A lone tryptophan, set in a β-strand beside a helix, marked the binding site on the target, an AsnC/Lrp ligand binding domain-containing transcription regulator from Chloroflexota. A nanobody directed at this site was mutated one residue at a time, and each design was compared with the current lead, the best design up to that point. All structures and outcomes were computational predictions, and none was tested experimentally.

Target sequence: MTKKAFVLINTAEGKAREVSDSIKQRNGVVSAHTVTGPYDVIAVVEAEDFTEMGNIVTAKIAHISGVDRWTVCAEHH

Starting nanobody: QVQLVESGGGLVQAGGSLTLSCVASGRIDSTYTMGWFRQAPGKEREFVAAIRWSDGTTNYADSVKGRFTISRDDAKNTVYLQMNSLKPEETAVYYCAAIPFPLGRVYSKRDIYWGQGTQVTVSS

Structure prediction before any mutation:
Amino acid sequence: MTKKAFVLINTAEGKAREVSDSIKQRNGVVSAHTVTGPYDVIAVVEAEDFTEMGNIVTAKIAHISGVDRWTVCAEHH
Amino acid sequence: QVQLVESGGGLVQAGGSLTLSCVASGRIDSTYTMGWFRQAPGKEREFVAAIRWSDGTTNYADSVKGRFTISRDDAKNTVYLQMNSLKPEETAVYYCAAIPFPLGRVYSKRDIYWGQGTQVTVSS
């Protein structure tokens, strides 16, 4: 069963587009978007379970140059 | 504050086996996931394997499933990566990481702990 999460990201100044473009290319990332408001990029991530979701975020998002902060919000029904 | 020290890297022939160890300083919080990543020359760092500290749930990259096994020893604060049937393309620096995970918190890059890396070279 696939789980979905929204990763809310703040980037270094001026880096939102670069970070969004880099994140879009990663397996497990459904989409990534530059946005207005208190965050700079929102990524949509799908994984089989919470452990894999955490690994996707850390392996494919959190270490990217320009990512300063993130929070993972699991989809709630 | 967590410090991670990898060991066990070295030179091995294709088809061979190697075990990596990662020792963490202090007690690992049950909310952590421990993982192994690798970076080959000229390539981006990639995920290899992870183990959730609280329940031992494991995950593997597709390219290593069936050949690599991640395990832990709580008493020693140590994570192991058993690598079997090694291929030349798996030559890389292997990094241990500690990833705090529950959802809903704000994390920063300063919350991820990385080891220094250990070189694995697989000769053909």

Residues were numbered sequentially along each chain, not by an antibody scheme. In the starting model, the nanobody's third complementarity-determining region (CDR3) ran along the target strand, pairing backbone to backbone with Asp68, Trp70 and Val72. Hydrophobic side chains from CDR3 and the framework covered the target helix between Phe50 and Ala59, while CDR2 reached its first turn.

## Design 1: I99L

The CDR3 mutation I99L left the ranking essentially unchanged, and the starting nanobody remained the current lead. Leucine rested against Thr58 of the target helix just as isoleucine had, suggesting that either branching pattern suited this contact.

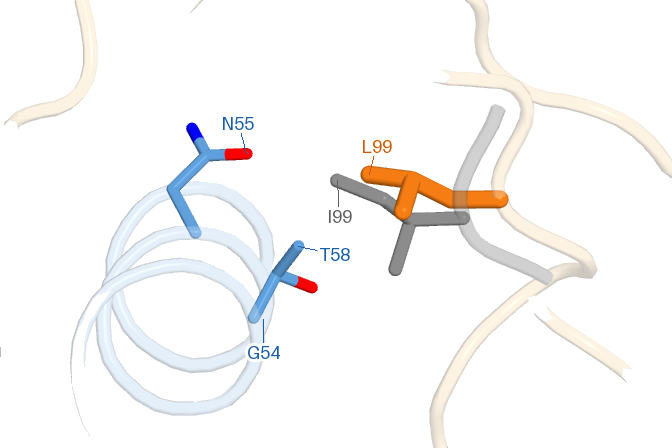
I99L beside target Gly54, Asn55 and Thr58, with the old side chain in gray, the new one in orange and target residues in blue. Only one of the repeated predictions is pictured each time, with dashes for its possible hydrogen bonds; the text goes by what most predictions agree on, which may be fewer bonds.

## Design 2: R105H

R105H, also in CDR3, brought a predicted loss and was dropped. Arg105 had formed a backbone hydrogen bond to target Thr71. The histidine design could not be placed confidently on the target, so the fate of that bond was unknown.

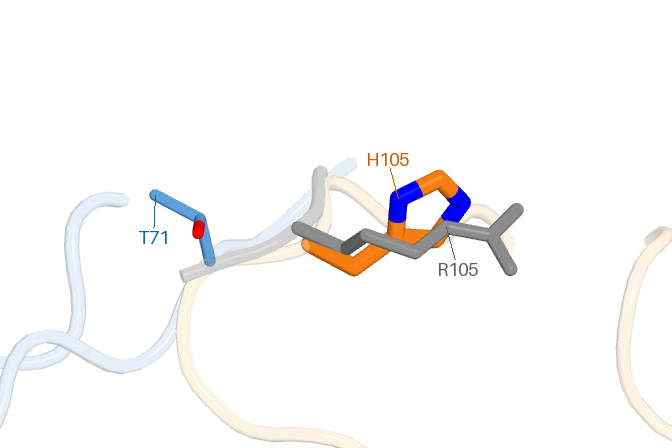
R105H next to target Thr71.

## Design 3: N59S

With N59S in CDR2, the modelled interaction got weaker. Asn59 had hydrogen-bonded to target Asp49 and lain against Glu52. Serine may have been too short to reach them, although no reliable arrangement emerged to show this.

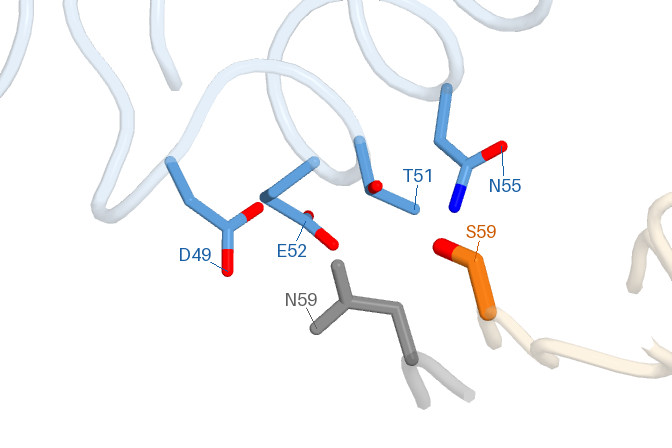
N59S with target Asp49, Thr51, Glu52 and Asn55.

## Design 4: F101N

The F101N design ranked level with the current lead and was not adopted. In CDR3, Phe101 had covered Phe50 and Gly54 of the target helix. The smaller, polar asparagine kept only the Gly54 contact, and the nanobody shifted on the target, perhaps compensating for the missing ring.

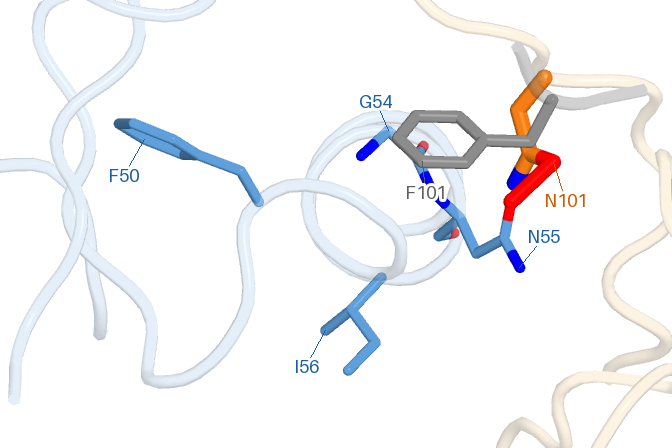
F101N with target Phe50, Gly54, Asn55 and Ile56.

## Design 5: F101I

F101I produced neither a predicted gain nor a loss. Isoleucine only grazed target Phe50 and Thr51, but nanobody Phe37 now met target Thr58, and nanobody Lys109 met target Ala62 and His63. These additions may have offset the looser fit. The current lead kept phenylalanine.

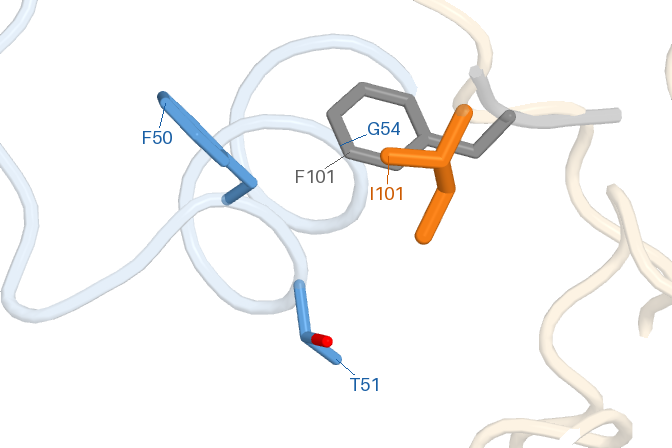
F101I near target Phe50, Thr51 and Gly54.

## Design 6: Y107L

After Y107L in CDR3, the ranking held steady, and tyrosine was retained. Leucine preserved both the backbone hydrogen bond and the packing with target Trp70, so an aromatic ring appeared dispensable. Nanobody Arg105 lost its bond to target Thr71, while nanobody Lys109 gained contacts with target His63 and Trp70 and a hydrogen bond to the Ile64 backbone.

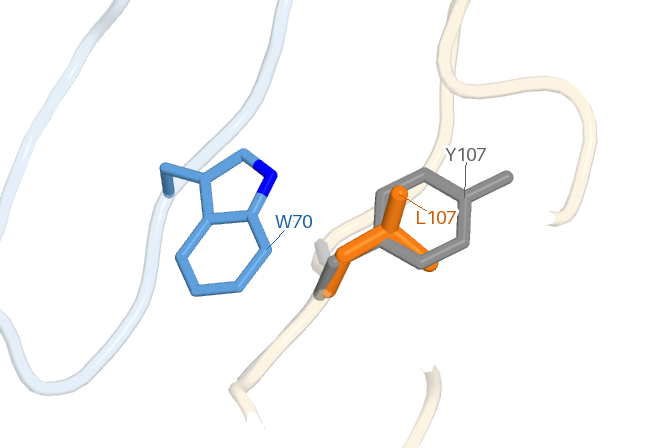
Y107L beside target Trp70.

## Design 7: T33I

The CDR1 mutation T33I made no appreciable difference and was set aside. Threonine had only brushed target Thr51 and Asn55, whereas isoleucine settled against Gly54. Nanobody Phe101 also reached target Val57, and nanobody Lys109 bonded to the backbone of target Ile64. Extra contacts alone therefore did not ensure a better rank.

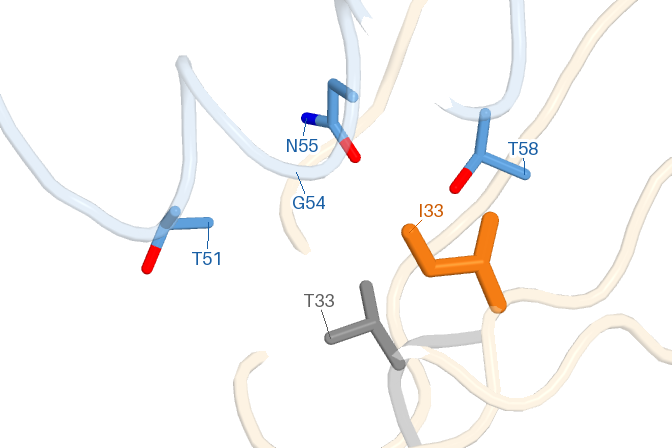
T33I with target Thr51, Gly54, Asn55 and Thr58.

## Design 8: V106T

V106T in CDR3 gave a predicted gain, and this design became the current lead. Threonine, similar in shape to valine, still lay against target Arg69 but added a hydrogen bond to Thr71. Its hydroxyl probably suited this polar face of the strand, outweighing the loss of two other contacts: nanobody Phe37 with target Ala59, and the backbone bond from nanobody Arg105 to target Thr71.

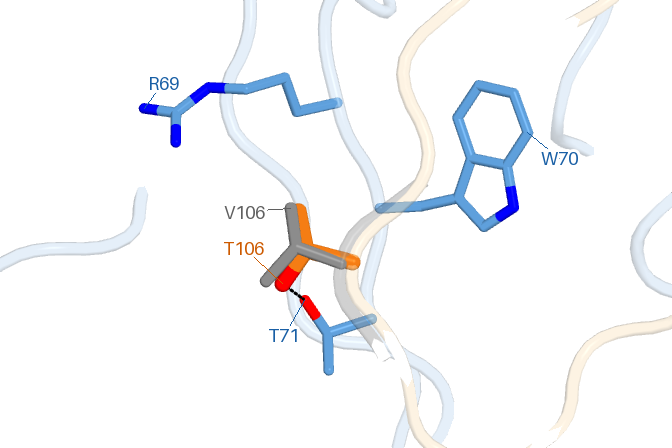
V106T alongside target Arg69, Trp70 and Thr71.

## Design 9: I112F

Added to the V106T background, I112F ranked worse. Ile112, late in CDR3, had leaned on target Trp70. The larger, rigid phenyl ring may have crowded the tryptophan, but the resulting complex was too uncertain to confirm a clash.

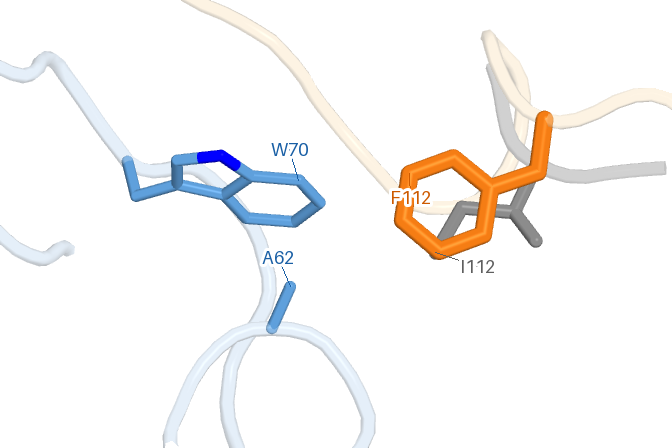
I112F near target Ala62 and Trp70.

## Design 10: R105V

The modelled interaction weakened with R105V, which yielded no dependable binding geometry. In the current lead, Arg105 only skimmed target Trp70, Thr71 and Val72, so its contacts did not explain why both valine and histidine fared poorly here.

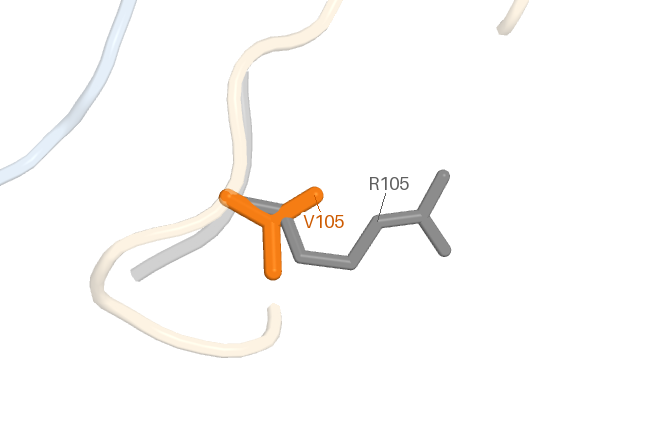
R105V, with no target residue close enough to be drawn.

## Design 11: I99T

A predicted loss followed I99T. Ile99 had sat against target Thr58, and with threonine the nanobody's placement became uncertain. Since leucine had been tolerated earlier, the position seemed to need a hydrophobic side chain of about that size.

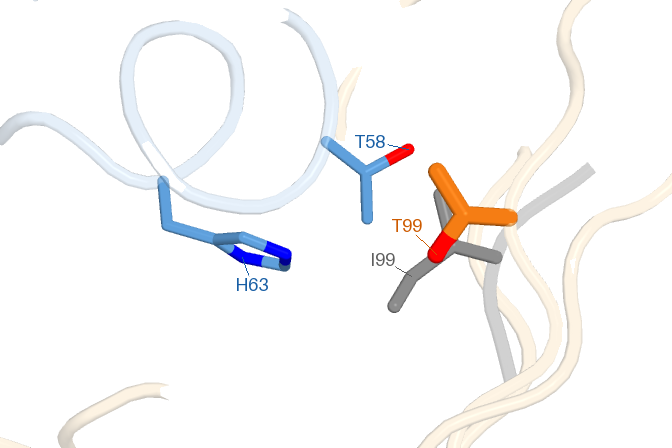
I99T with target Thr58 and His63.

## Design 12: G104A

G104A in CDR3 ranked below the current lead. Gly104 had made only light contact there with target Thr71 and Val72, and the alanine design had no well-defined orientation. The loop may have needed glycine's backbone freedom, or lacked room for a methyl group beside the strand.

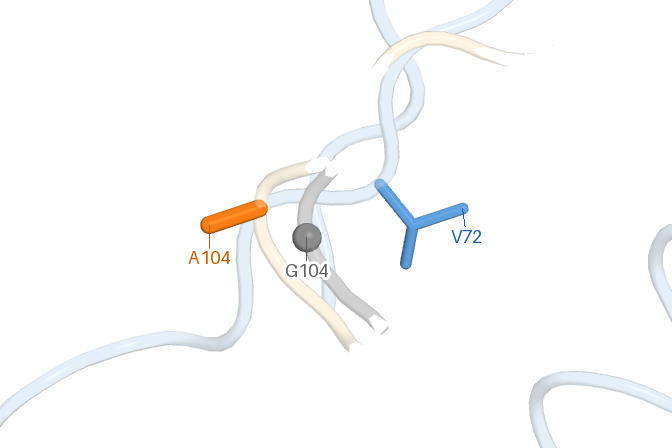
G104A next to target Val72.

## Design 13: N59D

N59D made the modelled interaction weaker and left the docking unresolved. In the current lead, Asn59 rested on target Asn55. Aspartate kept its size but brought a negative charge, possibly unwelcome near target Asp49 and Glu52. Together with N59S, this suggested a preference for the neutral amide.

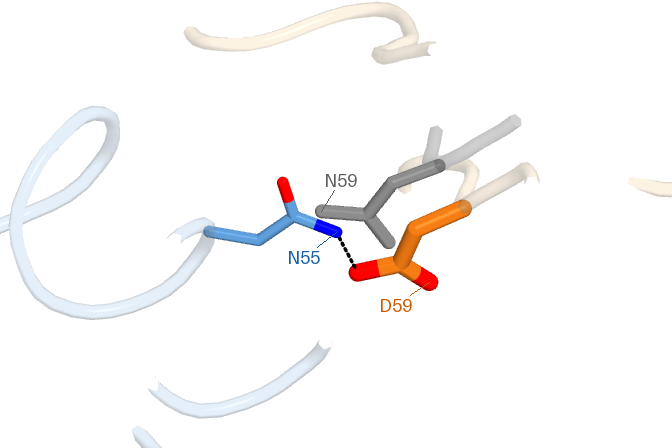
N59D beside target Asn55.

## Design 14: K109Y

The CDR3 mutation K109Y was about neutral and was not carried forward. Tyrosine kept the backbone hydrogen bond with target Asp68 but replaced lysine's salt bridge with packing against that residue. The charge pair thus appeared replaceable, as salt bridges exposed to water often are.

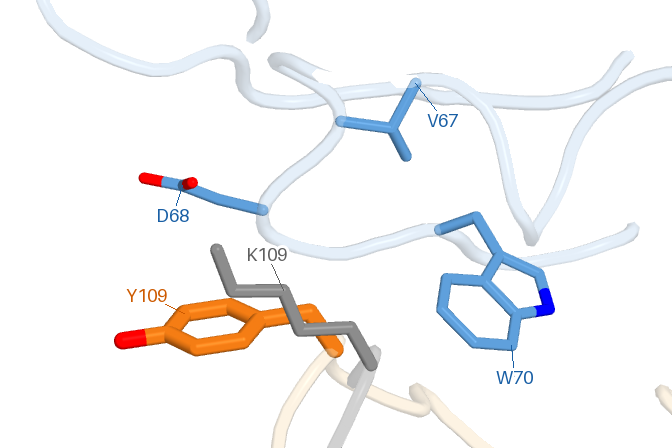
K109Y with target Val67, Asp68 and Trp70.

## Design 15: T106K

T106K caused a large predicted loss. Thr106 had contacted target Arg69 and hydrogen-bonded to Thr71. Lysine removed the hydroxyl and introduced a long, positive side chain that the arginine might have repelled, though no trustworthy structure was obtained.

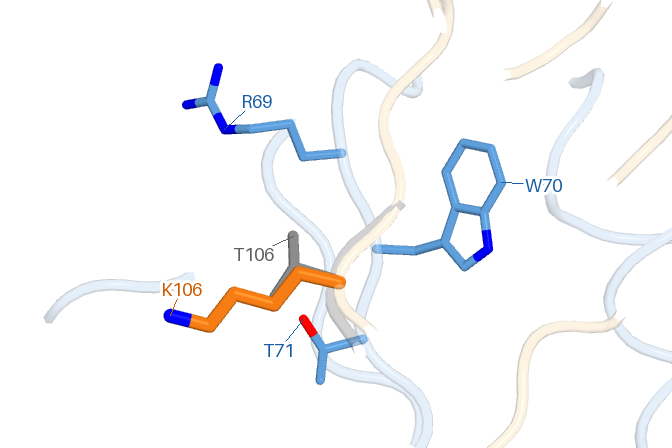
T106K near target Arg69, Trp70 and Thr71.

## Design 16: T106Y

The T106Y design ranked worse, and its interface could not be modelled with confidence. Tyrosine offered a hydroxyl, but probably too far from the backbone to reproduce threonine's bond to target Thr71. Across the four residues seen here, compact, β-branched side chains appeared to fit best beside target Arg69.

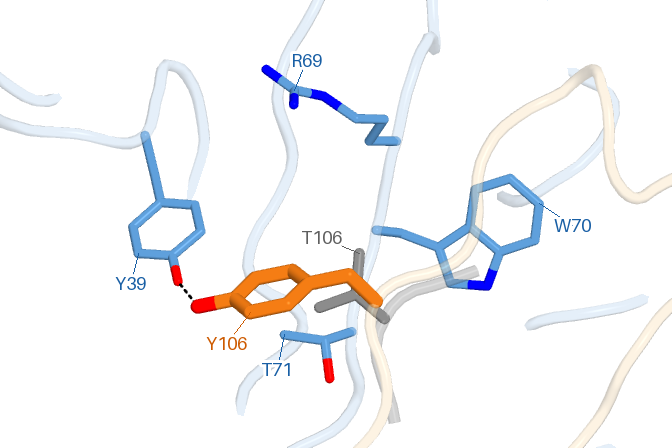
T106Y with target Tyr39, Arg69, Trp70 and Thr71.

## Design 17: P102R

With P102R in CDR3, the modelled interaction got far stronger, and the design became the current lead. Proline had lain against target Gly54 and Val72, yet arginine made no persistent target contact. Elsewhere, nanobody Pro100 now packed against target Trp70. Arg52 of CDR2 exchanged its earlier hydrogen bond with target Thr51 for one to that residue's backbone, and added another to Asn55. The benefit was therefore probably indirect: removing proline's constraint may have let the loops settle differently. No other substitution here separated the loss of proline from the arrival of arginine.

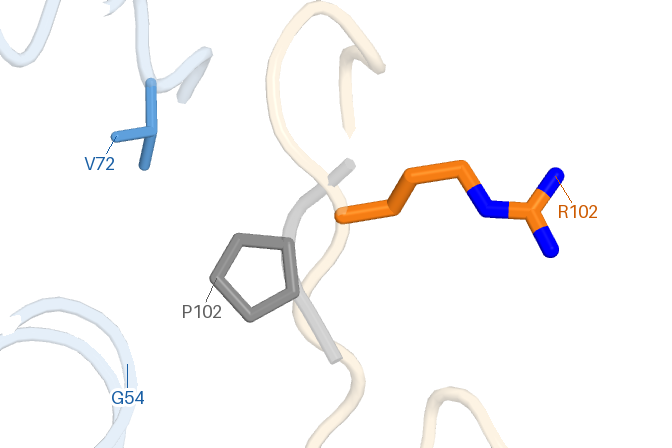
P102R with target Gly54 and Val72.

## The resulting interface

The best design overall carried V106T and P102R. It ranked far better than the starting nanobody, and its interface was predicted with confidence.

Final nanobody: QVQLVESGGGLVQAGGSLTLSCVASGRIDSTYTMGWFRQAPGKEREFVAAIRWSDGTTNYADSVKGRFTISRDDAKNTVYLQMNSLKPEETAVYYCAAIPFRLGRTYSKRDIYWGQGTQVTVSS

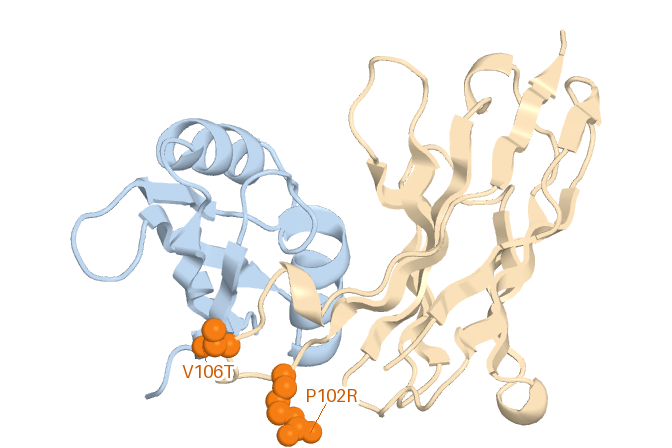
The final complex, with the target in pale blue, the nanobody in pale orange and the side chains changed by P102R and V106T as orange spheres.

The predictions favored a binder that paired with the target strand while covering the neighbouring helix. Nanobody Gly104, Tyr107 and Lys109 made backbone hydrogen bonds with target Val72, Trp70 and Asp68, respectively, and nanobody Pro100, Tyr107 and Ile112 gathered around the tryptophan. On the helix, hydrophobic Phe47, Ile99, Phe101 and Leu103 of the nanobody met target Ala59, Thr58, Gly54 and Phe50, while polar CDR2 residues engaged target Thr51 and Asn55.

On the binder, the preferred side chains were a compact hydrogen-bonding threonine at 106, isoleucine or leucine at 99, glycine at 104, asparagine at 59, and arginine at 105 and in place of proline at 102. Positions 33, 101, 107 and 109 tolerated the alternatives tried. The predictions argued against long or bulky residues at 106, added bulk at 104 or 112, a small polar residue at 99, and a shorter or acidic one at 59.